Substitutions in an antibody Fv against an Actinomadura helix-turn-helix protein

The binder, an antibody Fv, covered a surface formed by two helical stretches and a short loop of a helix-turn-helix domain protein from Actinomadura. Leucines lay in the middle of this surface, with charged side chains around them.

Target sequence: MSDRHDPDSISGEPTDDATNELRVYTVLEVAELLGVSRDTVFALLRTGELRSIRIRERGRRVTHGQLRAYLKRREDAADSDSA

Starting heavy chain (HC) and light chain (LC) variable domains: VH: QVQLQQSGSELVRPGASVKLSCKASGYDFTRYQMHWVKQRPGQGLEWIGTIIPLLDVAYYDEKFKNKATLTVDTSSSTAFMQLSSLTSEDSAVYFCTRLQAGGRGPRALQYWGQGTLVTVSA VL: QAVVTQESALTTSPGETVTLTCRSSTGAVTTSKYANWVQEKPDHFFTGLIGDTNIRVPGVPARFSGSLIGHKAALTITGAQTEDESVYFCALLAGLQAVFGGGTKLTVL

This is the structural model for those sequences.
Amino acid sequence: MSDRHDPDSISGEPTDDATNELRVYTVLEVAELLGVSRDTVFALLRTGELRSIRIRERGRRVTHGQLRAYLKRREDAADSDSA
Amino acid sequence: QVQLQQSGSELVRPGASVKLSCKASGYDFTRYQMHWVKQRPGQGLEWIGTIIPLLDVAYYDEKFKNKATLTVDTSSSTAFMQLSSLTSEDSAVYFCTRLQAGGRGPRALQYWGQGTLVTVSA
Amino acid sequence: QAVVTQESALTTSPGETVTLTCRSSTGAVTTSKYANWVQEKPDHFFTGLIGDTNIRVPGVPARFSGSLIGHKAALTITGAQTEDESVYFCALLAGLQAVFGGGTKLTVL
Repeated sequence: MSDRHDPDSISGEPTDDATNELRVYTVLEVAELLGVSRDTVFALLRTGELRSIRIRERGRRVTHGQLRAYLKRREDAADSDSA
Repeated sequence: QVQLQQSGSELVRPGASVKLSCKASGYDFTRYQMHWVKQRPGQGLEWIGTIIPLLDVAYYDEKFKNKATLTVDTSSSTAFMQLSSLTSEDSAVYFCTRLQAGGRGPRALQYWGQGTLVTVSA
Repeated sequence: QAVVTQESALTTSPGETVTLTCRSSTGAVTTSKYANWVQEKPDHFFTGLIGDTNIRVPGVPARFSGSLIGHKAALTITGAQTEDESVYFCALLAGLQAVFGGGTKLTVL
């Protein structure tokens, strides 16, 4: 069965920074946010480029902070490569 | 019925700044990348940058890092682009476009705003 | 940074099959670039046609198809119609980035 019952899928509601900092994301949600395939996200997790946590009954999740940190590191690497 | 409604035309002086808006409706604004694109007359499309509203993270083409600033207001489902230190090279039509999530169809720039004309004139 | 190159112009006739191509300066276009095709109609009316290389956006007519041919992304219009006269842009995506081609002006006469 799909686990598309995403607790943060409710749209239109205002989101503040404190609420977002508590959010966690499934692999599918990360793939959607980053605009890449699920396989790409799994590869990032496997290599450690993207970090995650395990939540008991729900399984692997990426935290809001982990996702933002990944994007910051990727931005820094792109600046180095442009030289 | 996804819609991206952009703000109206701007006529501005060199050296000024302008803030363009893109109001989204018909979908969860926070979950999709919003891209901004520049089109000058007789020129193709130039990608300016992307913002992920839920993460409040923006990424820019090198040409635009010191020109454009992307922000969002999630309470109004609106994306913004501020252009600073305007010159005649900034005269163009500017578009917002949403990247479709891969799990809900192809990764496609499916929906586009109608464009905002910016004219920089002395 | 990649440069994406398209034919500047192509001419076809109603009922004919025409193929537009999209090349990257960095190498072969693969499925990992999630190639996009976007149509610009008069008055800056943009709409997406294809994403993920070959998947039509809902509502796009079946005569539009995407593919990889050799090292390029391709948009094929099978049985072109007069309303297909437009400018077509290719875009290659890399996570948070996009690179657009210069566009192909298609004339149908």

Residues are numbered sequentially along each chain rather than by an antibody scheme, and those without an HC or LC label belong to the target. Every structure and binding outcome here came from computational prediction, not from measurement.

At the start, the HC loops lay over Leu33 and Leu34 at the end of one helix and reached Leu67, Arg68, Leu71 and Glu75 on another. CDR-H3 and CDR-L1 met the loop from Gly35 to Ser37. Each round was built on, and compared with, the best design so far, called the parent sequence.

Round 1. HC Arg31 to Ile was paired with LC Gly95 to Asp. The arginine, in CDR-H1, had formed a salt bridge with Glu29, while the glycine, in CDR-L3, only grazed Leu34 and Val36. Predicted affinity was lower, and the parent sequence was kept. HC Ile31 packed on Leu33 and LC Asp95 made a salt bridge with Arg74, but the binder shifted, and LC Tyr34 lost its hydrogen bond to the Ser37 backbone. Burying a carboxylate near hydrophobic residues may have been costly, although the effects of the two substitutions could not be separated.

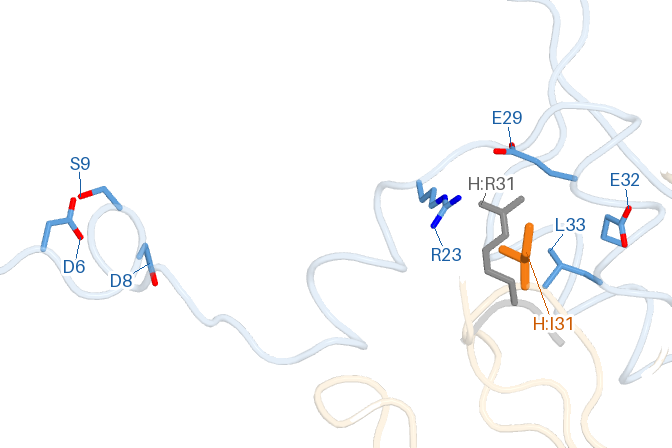
HC Arg31 to Ile near Arg23, Glu29 and Leu33, with the old side chain in gray, the new one in orange and target residues in blue. In every panel, a dashed line is a polar contact in that particular model; the description keeps to bonds found in a majority of the models.

Round 2. HC Ala101 to Gln was combined with LC Ala94 to Asp. The first alanine, in CDR-H3, had rested against Glu32, and the second, in CDR-L3, brushed Arg74. The pair gave higher predicted affinity and became part of the parent sequence. HC Gln101 still packed on Glu32, and the backbone of LC Asp94 now hydrogen bonded to Arg74. Polar side chains plausibly suited these charged neighbours, but neither substitution could be credited alone.

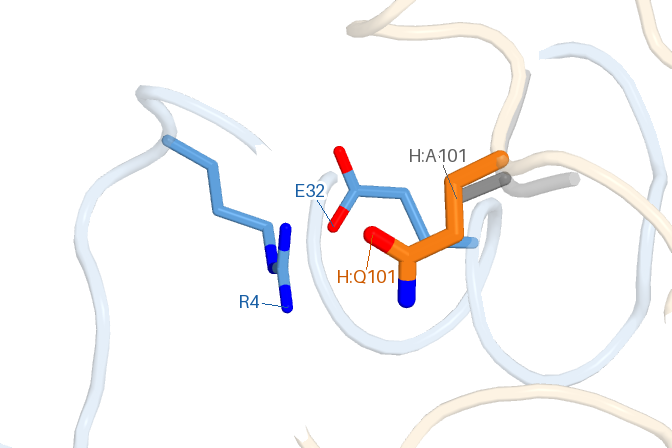
HC Ala101 to Gln, shown with Glu32 and Arg4.

Round 3. Two substitutions fell in CDR-H1, HC Asp28 to Tyr and HC Tyr32 to Phe. The aspartate had made only glancing contact with Pro7, near the target's N-terminus, and the tyrosine had no consistent partner. Predicted affinity came out lower, so both were dropped. HC Tyr28 packed on Pro7, HC Phe32 remained without a partner, and the backbone of HC Asp56 lost a hydrogen bond to Arg68. Added packing on a possibly mobile terminus may have been too weak to offset that loss.

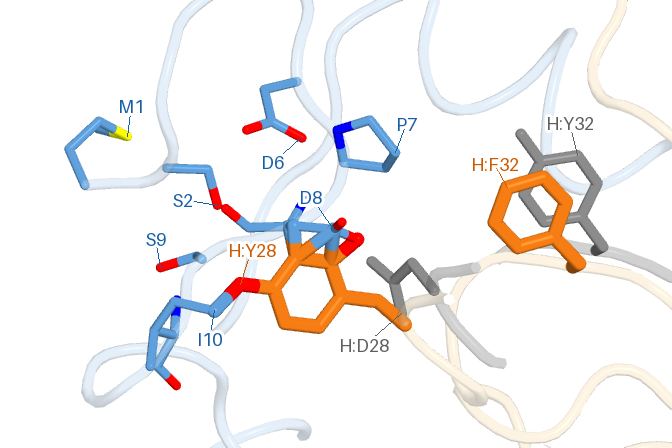
HC Asp28 to Tyr and HC Tyr32 to Phe beside the target's N-terminal segment, including Asp6, Pro7 and Asp8.

Round 4. HC Tyr27 to Glu was tried together with HC Arg107 to Thr. The tyrosine, in CDR-H1, had no lasting contact with the target. The arginine, in CDR-H3, had packed on Gly35 and Val36 and hydrogen bonded to the Val36 backbone. With predicted affinity lower, the parent sequence stood. HC Thr107 scarcely reached Gly35 and HC Glu27 found no steady partner, though HC Gln101 picked up packing on Gly35 and a bond to the Val36 backbone. Threonine was probably too short to replace arginine, but removing the tyrosine could also have unsettled CDR-H1.

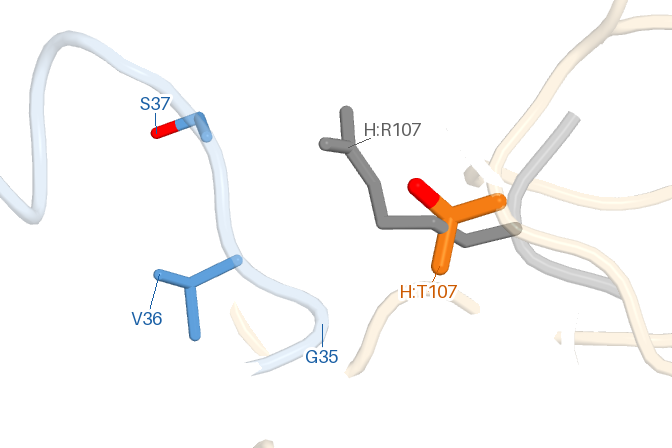
HC Arg107 to Thr at the loop formed by Gly35, Val36 and Ser37.

Round 5. The substitution was HC Arg31 to Lys. In the parent sequence, this arginine packed on Pro7 and formed a salt bridge with Glu29, while lying near the positive charge of Arg23. Predicted affinity was essentially unchanged, and arginine stayed. HC Lys31 lost the packing and the salt bridge but remained close to Arg23, and the backbone of HC Gly102 gained a hydrogen bond to Glu32. The salt bridge may have been worth little, as is common for exposed charge pairs.

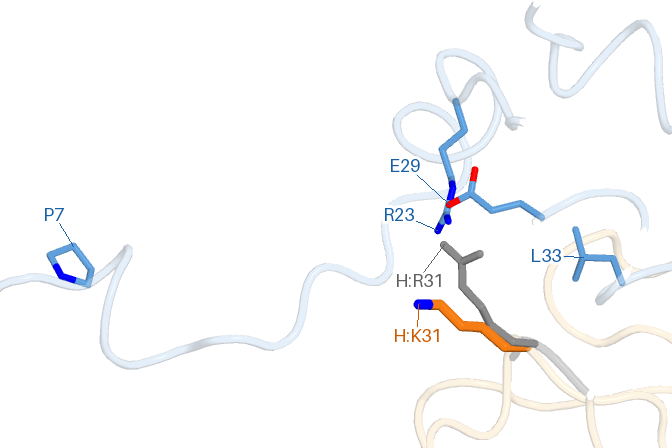
HC Arg31 to Lys among Pro7, Arg23, Glu29 and Leu33.

Round 6. HC Ile52 to Met altered a CDR-H2 residue that had packed on Leu33. The result was a far lower predicted affinity, and the substitution was rejected. The model could not place the binder with confidence, so there were no new contacts to interpret. Both side chains are hydrophobic, which suggested that the compact, branched shape of isoleucine mattered here.

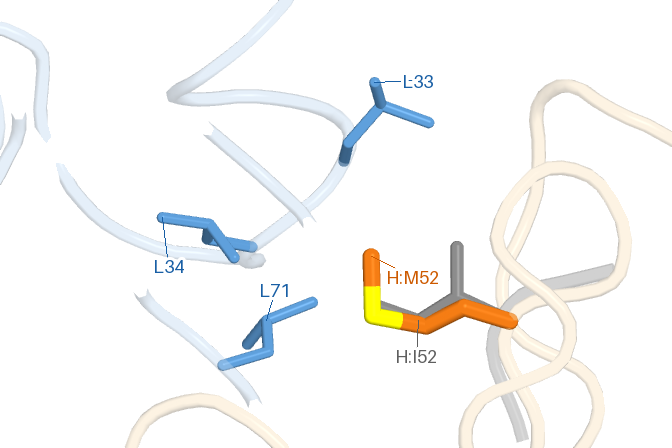
HC Ile52 to Met, shown with Leu33, Leu34 and Leu71.

Round 7. HC Gln33 to Leu replaced a CDR-H1 side chain that had hydrogen bonded to the backbone of Leu33 and Leu34. Predicted affinity was much lower, leaving the parent sequence as it was. No reliable binding arrangement emerged. Backbone carbonyls at the end of a helix lack their usual partners, and an amide can satisfy them where leucine cannot. That probably explained why a hydrophobic residue fared poorly even next to two leucines.

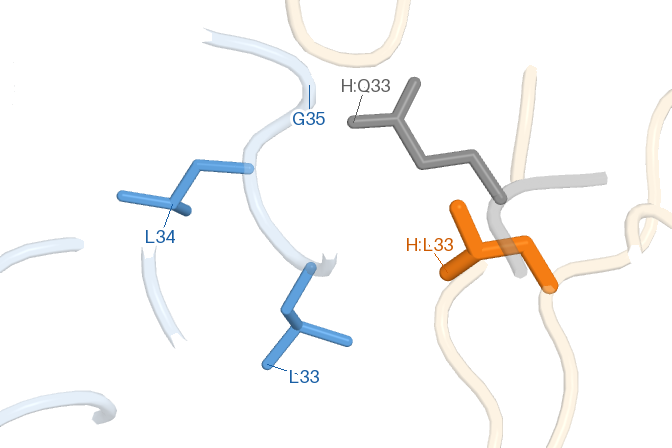
HC Gln33 to Leu beside Leu33, Leu34 and Gly35.

Round 8. HC Arg31 to Tyr put an aromatic ring in place of the side chain that contacted Pro7 and Glu29 and sat near Arg23. There was no appreciable change in predicted affinity, and the tyrosine was not adopted. HC Tyr31 packed on His5, Pro7, Glu32 and Leu33 and hydrogen bonded to Glu32. HC Asp28 also engaged His5 and Pro7, while HC Arg107 lost its packing on Gly35. The gains may simply have balanced the losses. Taken with the lysine result, this suggested that the Glu29 salt bridge was replaceable.

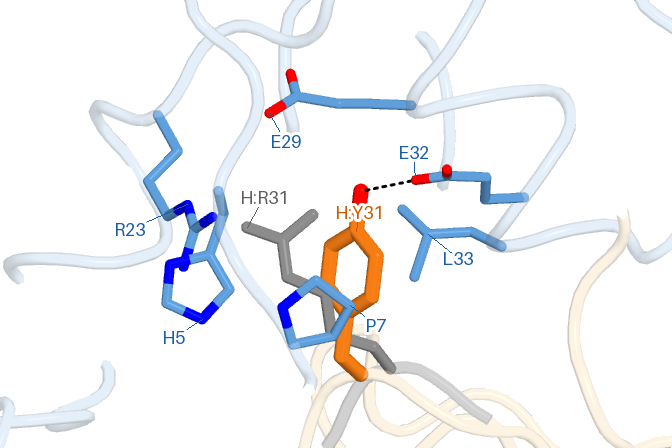
HC Arg31 to Tyr with His5, Pro7, Glu29, Glu32 and Leu33.

Round 9. HC Tyr59 to Phe removed a hydroxyl group from CDR-H2. The tyrosine had hydrogen bonded to the Leu71 backbone and packed on Leu71, Arg74 and Glu75. Predicted affinity stayed about level, so the parent sequence was retained. HC Phe59 still packed on Leu71 and Glu75, but the hydrogen bond was gone, as was the one from the LC Asp94 backbone to Arg74. Neither bond seemed essential while the ring lay against the helix.

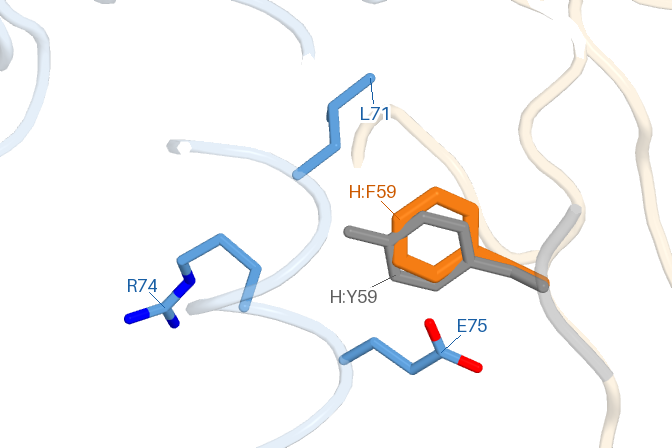
HC Tyr59 to Phe facing Leu71, Arg74 and Glu75.

Round 10. LC Tyr34 to Phe made the same chemical change in CDR-L1, where the tyrosine had packed on Val36 and hydrogen bonded to the Ser37 backbone. This time predicted affinity was lower, and tyrosine was kept. LC Phe34 made only slight contact with Gly35, and the binder moved, separating HC Arg107 from Gly35 and breaking the bond between LC Asp94 and Arg74. The hydroxyl probably held the ring against the loop and helped set the orientation of the Fv.

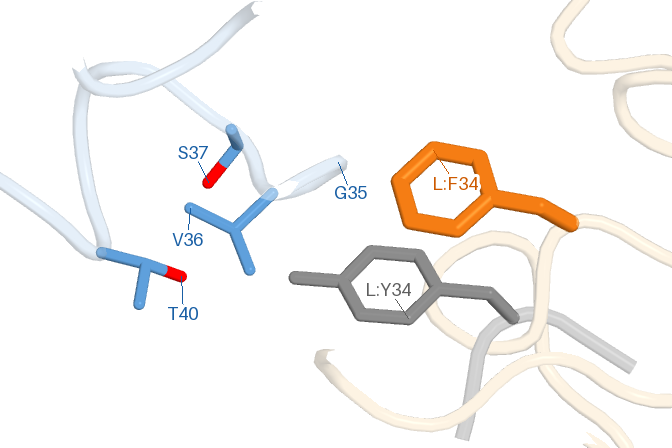
LC Tyr34 to Phe near Gly35, Val36, Ser37 and Thr40.

Round 11. LC Leu96 to Tyr enlarged a CDR-L3 residue that had packed on Leu34. A far lower predicted affinity ruled it out. The position of the binder became uncertain, so the contacts offered no explanation. One possibility was that a rigid ring with a polar tip could not fit the space that leucine had filled.

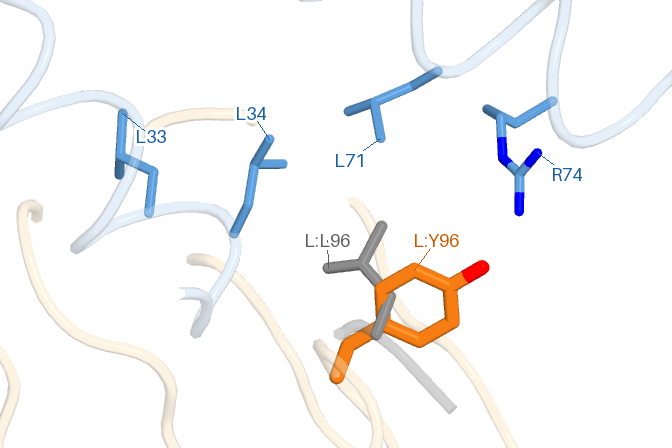
LC Leu96 to Tyr with Leu33, Leu34, Leu71 and Arg74.

Round 12. LC Gly95 to Phe added a side chain where glycine had only skimmed Leu34, Gly35, Val36 and Arg74. Predicted affinity was higher, and this design became the parent sequence. LC Phe95 packed on Leu34, Tyr70, Leu71 and Arg74. The binder shifted, giving up the packing of HC Tyr59 on Glu75 and the LC Asp94 backbone bond to Arg74. The ring appeared to fill a largely hydrophobic gap between the helices, which would also fit the lower predicted affinity of the pair that put aspartate here in round 1.

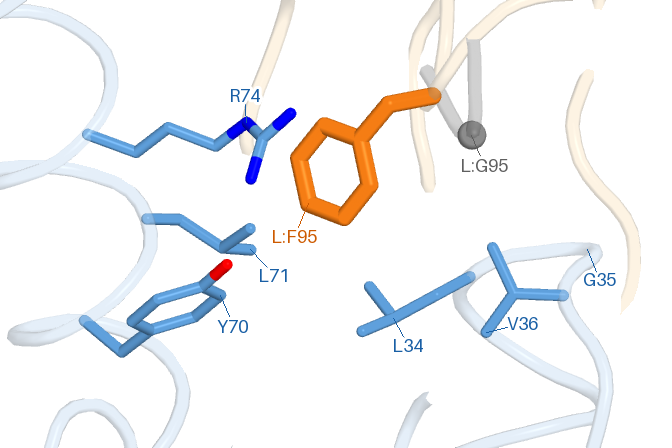
LC Gly95 to Phe among Leu34, Val36, Tyr70, Leu71 and Arg74.

Round 13. HC Arg107 to Val changed the CDR-H3 residue that, in the new parent sequence, still hydrogen bonded to the Val36 backbone. Predicted affinity was far lower, and arginine was retained. HC Val107 packed on Gly35 and Val36 but could not form the bond. As the binder shifted, HC Leu55 left Tyr25, HC Asp56 lost its backbone bond to Arg68, and LC Phe95 came off Leu34. Together with the threonine in round 4, this pointed to a need for a long hydrogen bond donor.

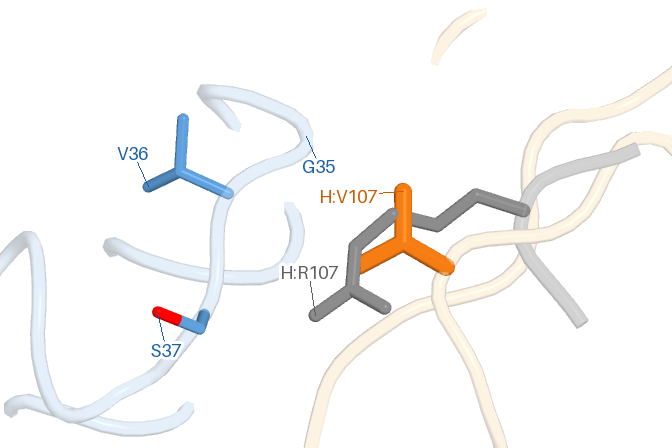
HC Arg107 to Val against Gly35, Val36 and Ser37.

Round 14. HC Ile52 to Met was tested again, now with LC Phe95 present and the isoleucine still packed on Leu33. Once more the predicted affinity was much lower, and the parent sequence did not change. HC Met52 packed on Leu71 instead of Leu33, and HC Tyr59 regained contact with Glu75. The longer, more flexible side chain had apparently given up a close fit on Leu33 that these contacts could not replace.

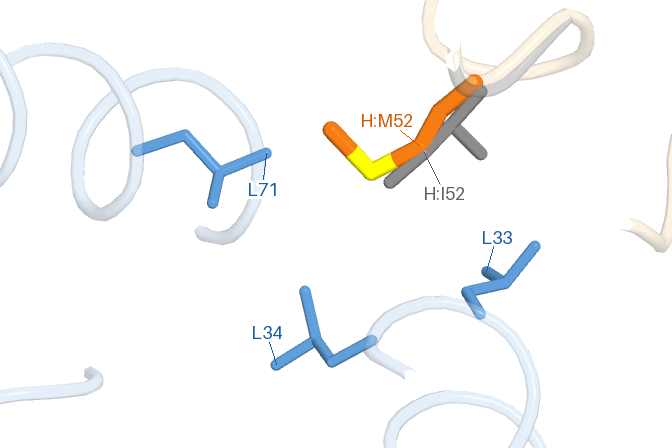
HC Ile52 to Met in the design carrying LC Phe95, shown with Leu33, Leu34 and Leu71.

Round 15. HC Tyr59 to Arg replaced a residue whose remaining contact was its hydrogen bond to the Leu71 backbone. The substitution gave higher predicted affinity and was carried forward. HC Arg59 preserved that bond, packed on Glu75 and formed a salt bridge with it, while LC Phe95 gained packing on Val36. Since phenylalanine had been neutral here in an earlier parent sequence, the benefit probably came from placing a positive charge next to Glu75.

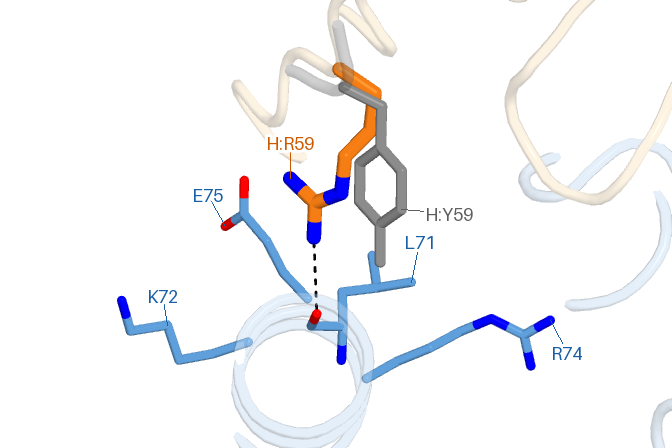
HC Tyr59 to Arg with Leu71, Lys72, Arg74 and Glu75.

The design from round 15 was the best overall, with a confidently modelled interface and far higher predicted affinity than the starting Fv. It carried HC Tyr59 to Arg, HC Ala101 to Gln, LC Ala94 to Asp and LC Gly95 to Phe.

Final sequences: VH: QVQLQQSGSELVRPGASVKLSCKASGYDFTRYQMHWVKQRPGQGLEWIGTIIPLLDVARYDEKFKNKATLTVDTSSSTAFMQLSSLTSEDSAVYFCTRLQQGGRGPRALQYWGQGTLVTVSA VL: QAVVTQESALTTSPGETVTLTCRSSTGAVTTSKYANWVQEKPDHFFTGLIGDTNIRVPGVPARFSGSLIGHKAALTITGAQTEDESVYFCALLDFLQAVFGGGTKLTVL

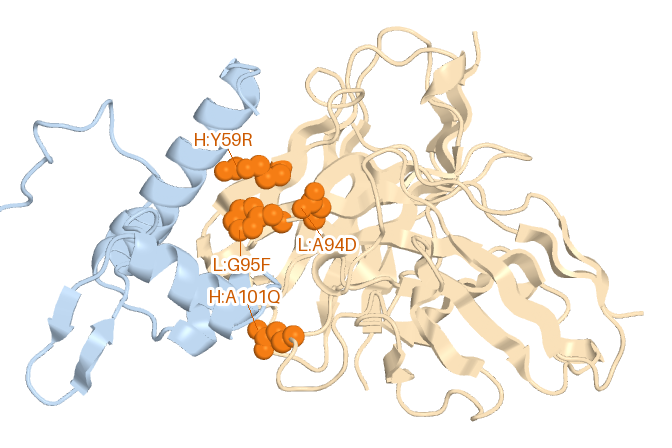
The whole final complex, with the target in pale blue, the binder in pale orange and the side chains that differ from the start as orange spheres.

For this target, the predictions favored closely fitted hydrophobic side chains over the central leucines: HC Ile52 on Leu33, LC Leu96 on Leu34, and LC Phe95 between Leu34, Val36, Tyr70 and Leu71. HC Leu54, Leu55 and Val57 extended this packing but were never varied. The predictions also favored hydrogen bonds to the target's backbone, from HC Gln33 to Leu33 and Leu34, from HC Arg107 to Val36 and from LC Tyr34 to Ser37.

At the edges, they favored a positive charge at HC position 59 facing Glu75, close to the untested salt bridge between HC Lys65 and Asp79. HC Gln101 and LC Asp94 were supported only as a pair, and HC position 31 accepted arginine, lysine or tyrosine about equally. The changes to avoid, by these predictions, were methionine at HC position 52, tyrosine at LC position 96, and any of the tested replacements for HC Gln33, HC Arg107 or LC Tyr34. Extra contact with the target's N-terminus brought no predicted gain.